The target is a DUF4258 domain-containing protein from the Patescibacteria group.

Target sequence: MFRIPKNDAKYHWTNHVVRKMLFYGLSPDRVKRIIRSPKRVEKGIVPETIAVMQPAGTKQRPYEIWSMYSKRGQKKIIITAWRYPGISPIRDEIPIPADIISELKSEGILK

Starting binder: ETEFEKLQRKYGLSENQLIAAALRAMALHAESEFAKQYSVAIEFFAEKFRRGEPLKKGQLSAFASLVLEFEKEFPDGVRAAQ

This is the structural model for those sequences.
């Protein structure tokens, strides 16, 4: 069952990521799994953030699931998450959607 | 049978009726710790409902989960809001 994320000592779910998880249908357990066992790790687009990915879908219809977070002591602040259709090239910048970039700017998280 | 469909059967409500009743129930408990903890989710669903936007399958699952968490704290809340 899909559950709404609940903040605890290890994870803080920002308002932004909760909205994106609801929009993309991403459970807290799925996002945590990506963070704990990423297939790809990149610098995030915000200073001191980390972007992580796991592949998903099928051979015929592959996609990726991404999340971006920062560390604050023992706690991880989960900033955003999204689905990317297909397989993103490794040499490219992280495939963060334009609407997420715009939202992070309007919220003062990204300059 | 999905969790959302089980809730529909429990309350005898259509999809929109259940969403409306549950959102109304949660609004009646706006000062609760439940509402503080789940405010973003409550607002997301209230906004979609206000706009008449249908919930996707995963969103119905998330909404059902939210109602189940609400029922744990307020077992009679949804019926009282009907």
């Amino acid at each position: 069952m899909f559950r709404i994320p609940k903040n605890d000592a290890k994870y803080h779910w920002t308002n932004h990521v909760v909205r994106k998880m609801l929009f993309y249908g991403l459970s807290p357990d799925r996002v945590k799994r990506i963070i704990r066992s990423p297939k790809r790790v990149e610098k995030g687009i915000v200073p001191e953030t980390i972007a992580v990915m796991q592949p998903a879908g099928t051979k015929q219809r592959p996609y990726e699931i991404w999340s971006m977070y920062s560390k604050r002591g023992q706690k991880k602040i989960i900033i955003t998450a999204w689905r990317y259709p297909g397989i993103s090239p490794i040499r490219d910048e992280i495939p963060i959607p334009a609407d997420i970039i715009s939202e992070l700017k309007s919220e003062g998280i990204l300059k | 049978e999905t969790e959302f469909e089980k809730l529909q059967r429990k309350y005898g409500l259509s999809e929109n009726q259940l969403i409306a009743a549950a959102l109304r129930a949660m609004a009646l408990h706006a000062e609760s710790e439940f509402a503080k903890q789940y405010s973003v989710a409550i607002e997301f669903f209230a906004e979609k409902f206000r706009r008449g936007e249908p919930l996707k399958k995963g969103q119905l699952s998330a909404f059902a989960s939210l109602v189940l968490e609400f029922e744990k704290e307020f077992p009679d809340g949804v019926r009282a809001a009907q």

Nothing here is measured in a lab: both the structures and the effect of each change are computed predictions.

## Variant 1: L66P

Binder L66, in helix 4, grazes target I4. Predicted affinity following L66P, with the starting design as reference, decreases. Proline keeps the same faint contact, so the likely cost is to the helix, where it removes a backbone hydrogen bond. The start remains the running best.

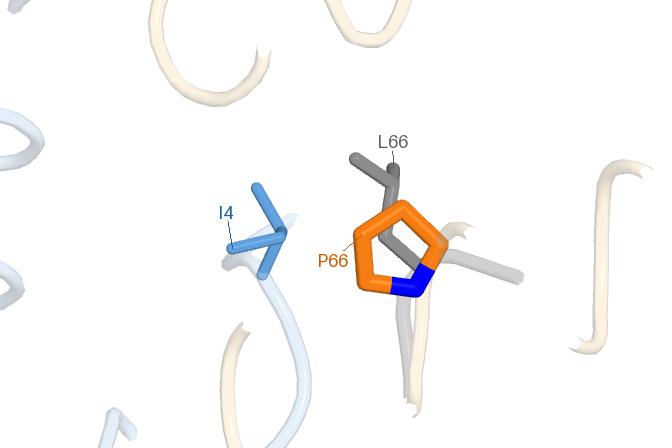
L66P beside target I4, with the old side chain gray, the new one orange and the target's residues blue. Each close-up shows one of several predicted models, with close polar atoms joined by dashes; the text counts only contacts that most of the models share.

## Variant 2: Y38W, A41L, F44H, S61L

In the binder's helix 3, Y38 and A41 rest against target I4, and F44 against target L22. Binder S61 skims target M1 and F2. Where these changes are made, computed affinity falls sharply. No reliable binding arrangement emerges. Extra bulk around I4 or a more polar ring beside L22 could be responsible, but the effects cannot be separated.

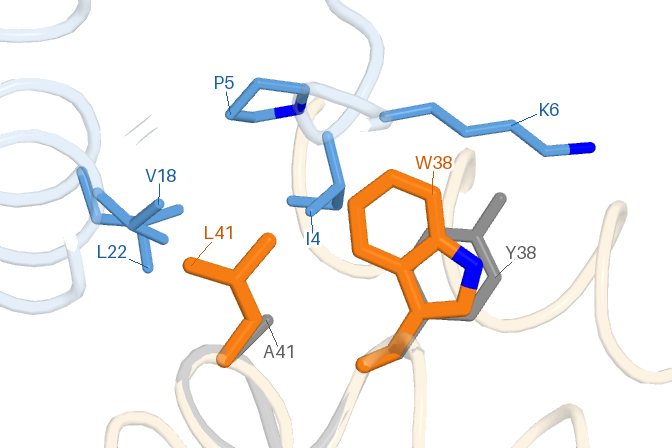
A41L and Y38W laid onto the earlier design's pose, with target I4, P5, K6, V18 and L22.

## Variant 3: A62V

Binder A62, in helix 4, sits against target F2. Here A62V lowers predicted binding, and the binder's placement becomes uncertain. Valine is larger and branches close to the backbone, so it may suit both the space and the helix less well.

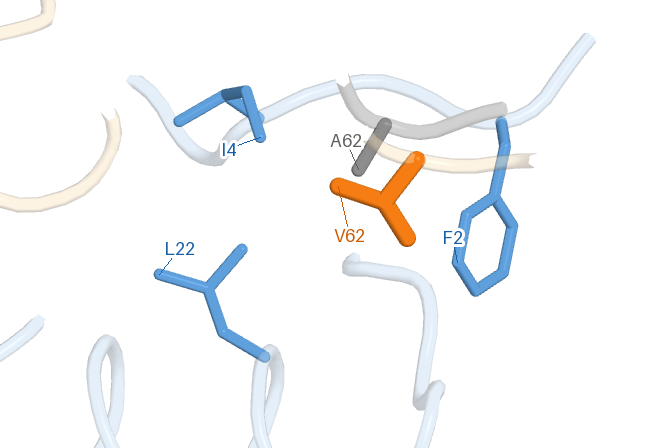
A62V with target F2, I4 and L22.

## Variant 4: A62Y

The same alanine next to target F2 now becomes tyrosine. Benchmarked against the running best, A62Y ranks lower for predicted binding.

Y62 reaches target F2, R3, I4, M21 and L22 and hydrogen bonds to the backbone of target L26. Binder S61 gains contact with F2, and binder E69 forms a salt bridge with target K6, but binder A41 loses I4. As with valine, added bulk probably disturbs how the helices sit, and the new contacts do not compensate.

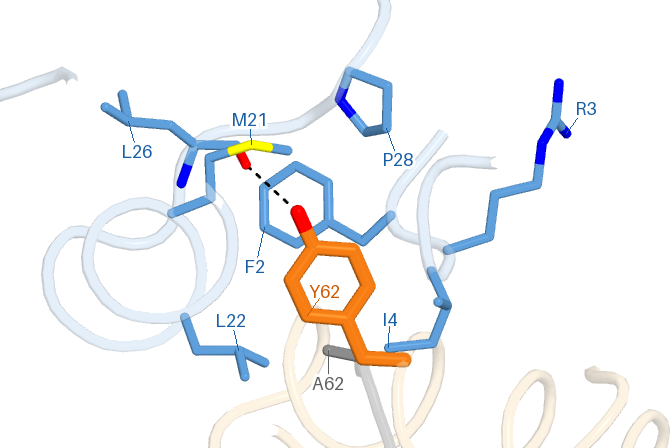
A62Y with target F2, R3, I4, M21, L22, L26 and P28.

## Variant 5: Q37L

Binder Q37, in helix 3, only brushes target K6. Following Q37L, expected affinity stays about level with the running best. The leucine finds no consistent partner, which suggests a peripheral position. The change is not kept.

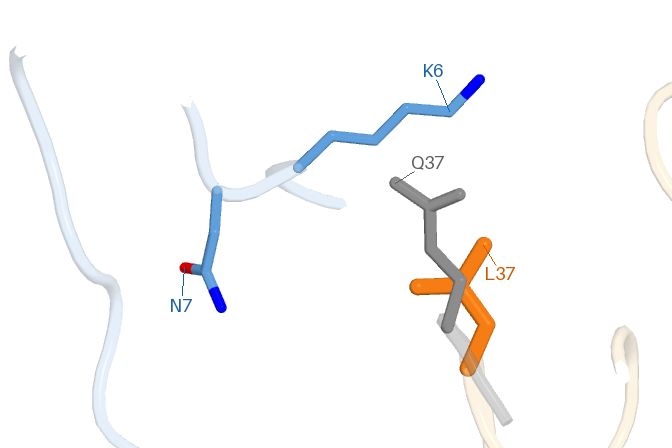
Q37L near target K6 and N7.

## Variant 6: V40T, F45G, Q59R, S61E

Binder V40 lies against target N15 and V18. Binder F45 contacts target L22, Q59 hydrogen bonds to that leucine's backbone, and S61 lightly meets target M1 and F2. With these changes, predicted affinity drops steeply, and the complex cannot be modelled with confidence. F45G is a plausible contributor because it removes a hydrophobic ring and loosens a helix, but it is not tested alone.

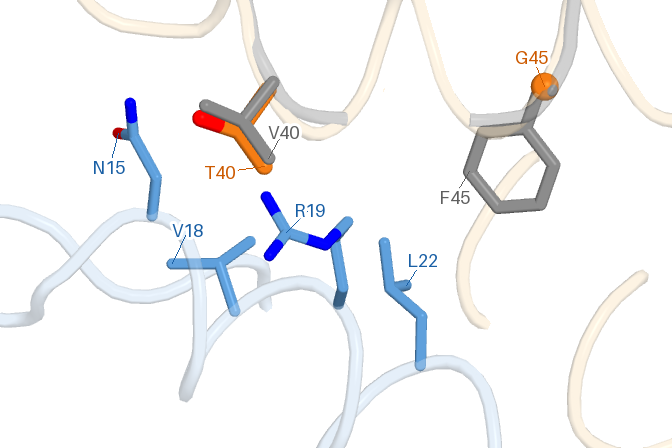
V40T and F45G laid onto the earlier design's pose, with target N15, V18, R19 and L22.

## Variant 7: V40S, Q59I, S65A, L66I

Binder V40 touches target N15 and V18, while Q59 and S65 hydrogen bond to the backbones of target L22 and F2, respectively. S65 also contacts target M1, and binder L66 grazes target I4. Here the changes greatly lower computed binding, leaving no dependable pose. Isoleucine and alanine side chains cannot make those hydrogen bonds, which may be part of the reason.

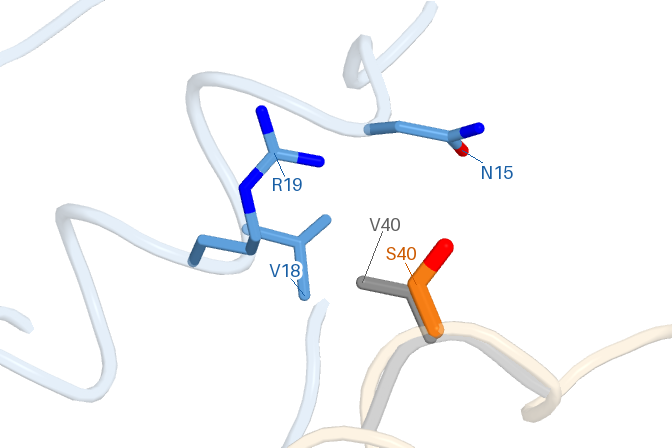
V40S laid onto the earlier design's pose, with target N15, V18 and R19.

## Variant 8: V40G

This time binder V40, the helix 3 residue against target N15 and V18, changes alone. Benchmarked against the running best, V40G ranks far higher for predicted binding.

The G40 backbone hydrogen bonds to N15, binder S39 does so too, and binder F44 gains contact with target R19. Glycine usually costs helix stability, but removing the side chain seems to let helix 3 settle closer to the target's helix. This becomes the running best.

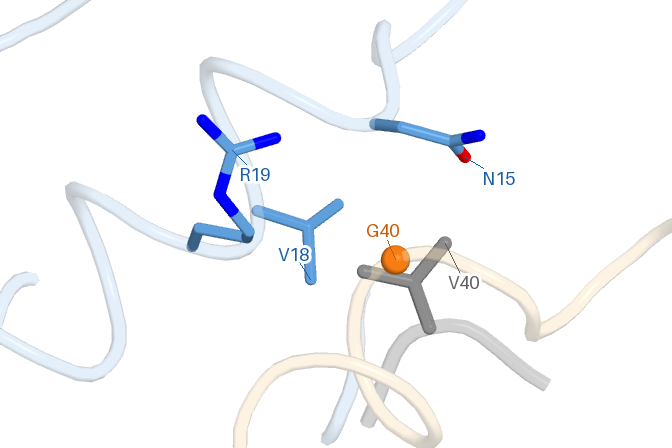
V40G with target N15, V18 and R19.

## Variant 9: S65Q

In the new running best, binder S65 in helix 4 has only glancing contact with target F2, R3 and I4. Predicted affinity following S65Q increases. Q65 touches target M1 and F2 just as lightly, so the contacts do not explain the gain. Glutamine's longer reach or stronger helix preference may help. S65Q is carried forward with V40G.

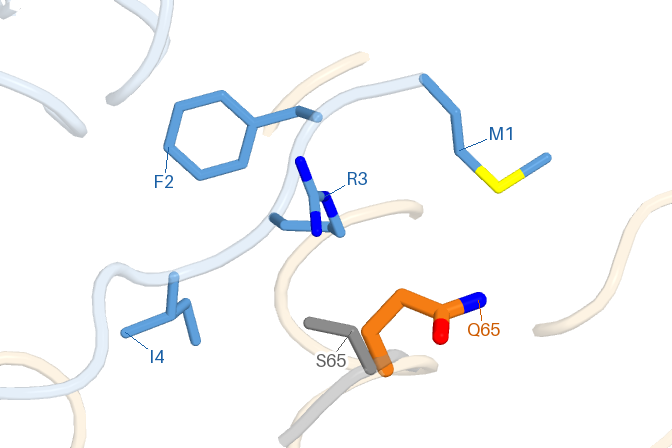
S65Q with target M1, F2, R3 and I4.

## Variant 10: M26F, L28E, G40T, Q65S

Binder M26 and L28, in helix 2, have no regular target partners. Binder G40 hydrogen bonds through its backbone to target N15, and Q65 skims target M1 and F2. Where these changes are made, modelled affinity plunges.

F26 and E28 stay off the target. T40 hydrogen bonds to N15 and presses against it and target V18, S65 meets target R3, and binder S61 bonds to the F2 backbone. However, binder S39 loses its bond to N15, F44 leaves target R19, and binder E43's salt bridge to R19 breaks. That fits threonine propping the helices apart, though the other changes may contribute.

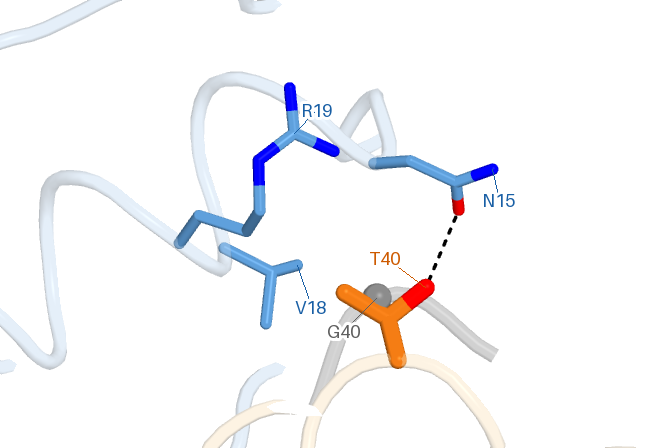
G40T with target N15, V18 and R19.

## Variant 11: Y38H

Binder Y38 lies against target I4 and K6. Here Y38H strongly lowers predicted binding. Histidine hardly reaches I4 and loses K6, although binder Q65 gains contact with target R3. The smaller, more polar ring probably covers the hydrophobic isoleucine poorly.

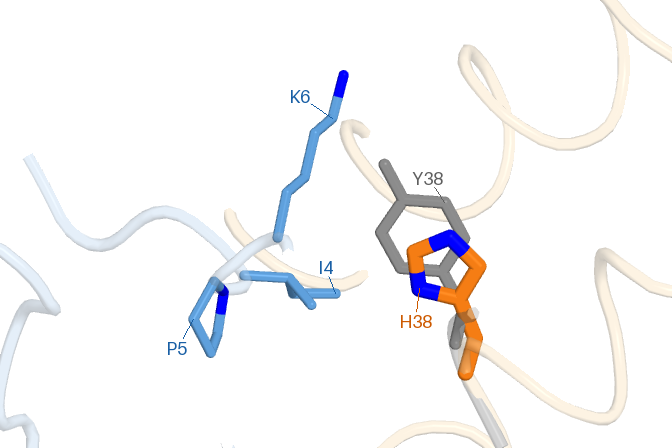
Y38H with target I4, P5 and K6.

## Variant 12: L66V

Binder L66 now rests firmly on target I4. Benchmarked against the running best, L66V ranks about equally for predicted binding. Valine keeps the I4 contact, while binder Y38 loses target K6. A shorter hydrophobic side chain apparently suffices, provided it spares the helix as proline likely does not. The running best keeps leucine.

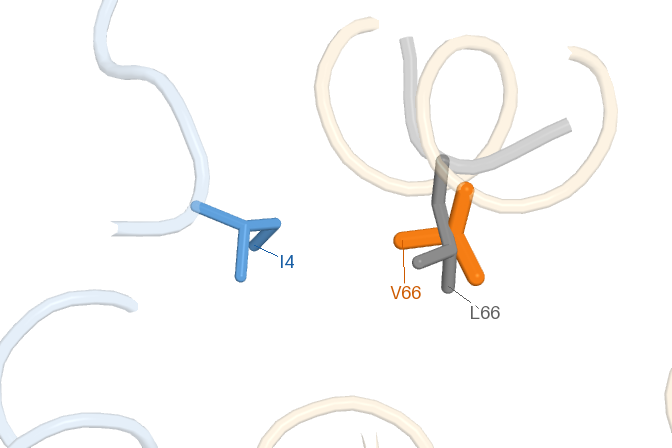
L66V beside target I4.

## Variant 13: E3D, S39A, G52R, L68R

Binder S39 hydrogen bonds to target N15. Binder E3 (helix 1), G52 (a loop) and L68 (helix 4) make no lasting target contact in the running best. Following these changes, computed affinity increases.

D3, R52 and R68 also stay clear of the target, and A39 only brushes N15. Binder E43 now lies along target R19, and binder A62 gains target I4. Alanine may steady the helix beside G40, but no single change can take the credit. The serine's hydrogen bond is evidently dispensable in this combination. All four changes join the running best.

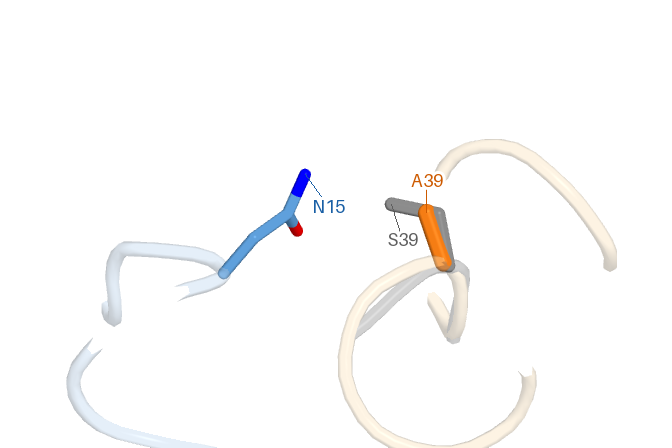
S39A beside target N15.

## Variant 14: A41V, E43Y, F45R, S61H

Binder A41 contacts target I4, E43 forms a salt bridge with target R19, F45 contacts target L22, and S61 grazes target M1 and F2. With these changes, expected affinity falls a long way, and no trustworthy complex emerges. Removing R19's charged partner, putting a charge beside L22 and crowding I4 are all possible causes.

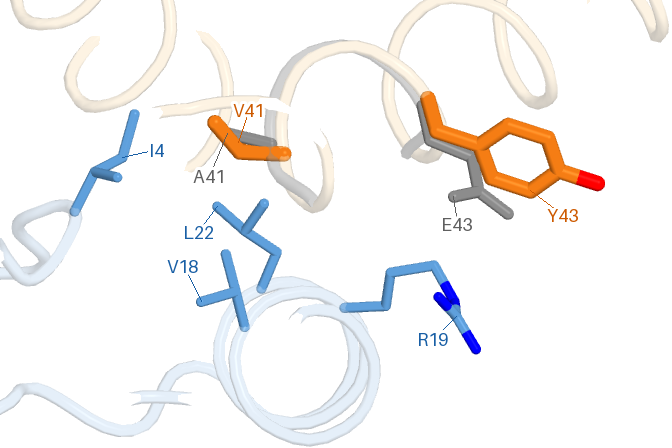
E43Y and A41V laid onto the earlier design's pose, with target I4, V18, R19 and L22.

## Variant 15: A39P

Binder A39 makes slight contact with target N15. Here A39P lowers predicted binding. Proline sits more fully against N15, but it likely distorts helix 3 right beside G40, where backbone position seems to matter.

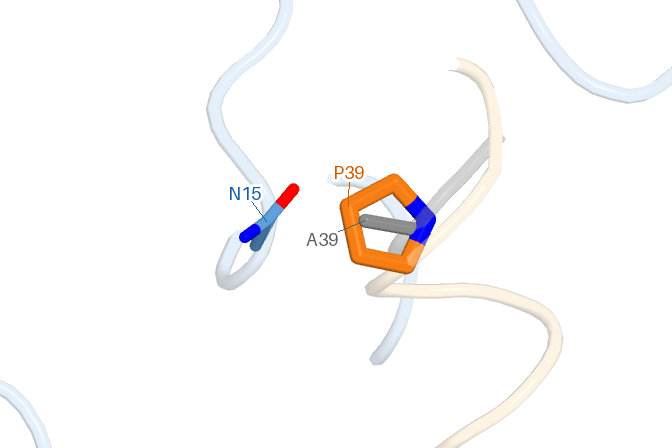
A39P beside target N15.

## Variant 16: A41Q, E43D, A62L, L66N

Binder A41, A62 and L66 all meet target I4, A62 also touches target F2, and binder E43 pairs with target R19. Benchmarked against the running best, this variant ranks far lower for predicted binding.

The binder adopts a different pose. Its Q41 skims target V41, I50 and Y69, its L62 contacts target E42, K43 and I50, and D43 and N66 find no stable partners. Larger or more polar residues around I4, together with a shorter acid for R19, probably spoil the original fit.

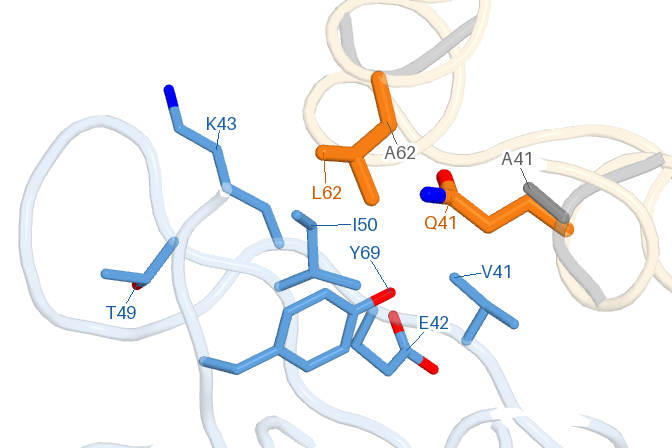
A62L and A41Q, with the old binder laid onto the new pose, near target V41, E42, K43, T49, I50 and Y69.

## Variant 17: G40A

Binder G40 hydrogen bonds through its backbone to target N15. Predicted affinity following G40A, with the running best as reference, decreases sharply. Alanine contacts N15 and target V18, but binder E43 and F44 both lose target R19, salt bridge included. Threonine shows the same losses, and this isolated change suggests that even a methyl group holds the helices too far apart.

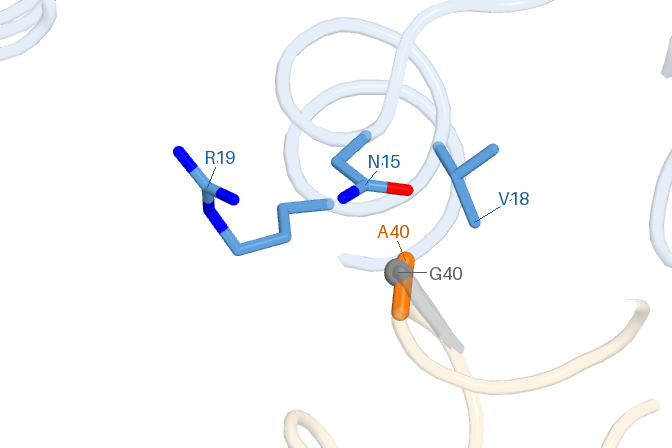
G40A with target N15, V18 and R19.

## What this target wants

The best design overall is variant 13, which carries E3D, S39A, V40G, G52R, S65Q and L68R. Its predicted binding is far better than the start's, and its interface is modelled confidently.

Final binder: ETDFEKLQRKYGLSENQLIAAALRAMALHAESEFAKQYAGAIEFFAEKFRRREPLKKGQLSAFAQLVREFEKEFPDGVRAAQ

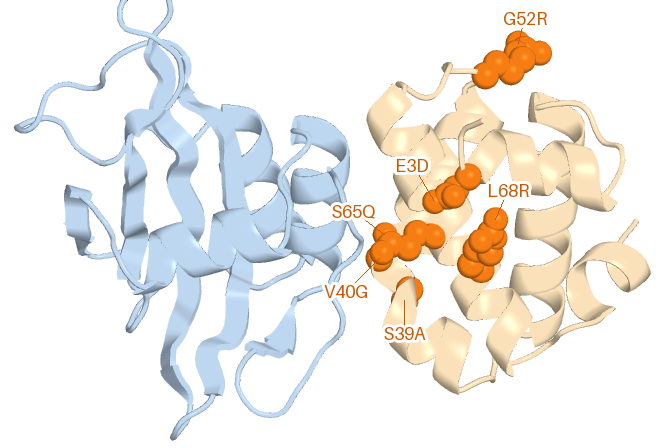
The final complex, with the target pale blue, the binder pale orange and side chains that differ from the start as orange spheres.

Along the target's helix, the predictions favor glycine at binder position 40, with its backbone bonding to target N15. That close approach appears to let binder E43 pair with target R19 and binder F44 cover target R19, L22 and F23. Binder F45 adds hydrophobic contact with L22, and binder Q59 bonds to its backbone. These four neighbors are only changed in groups, so their individual importance is less certain.

On the target's N-terminal loop, the predictions favor surrounding I4 with a large aromatic at binder position 38, small alanines at 41 and 62, and leucine or valine at 66. Glutamine is preferred to serine at binder position 65, and in the final model it contacts target R3 and hydrogen bonds to the I4 backbone.

The predictions argue against a side chain at binder position 40, extra bulk at 62, histidine at 38, and proline at 39 or 66. Added contacts alone are a poor guide here: a close fit between the helices seems to count for more.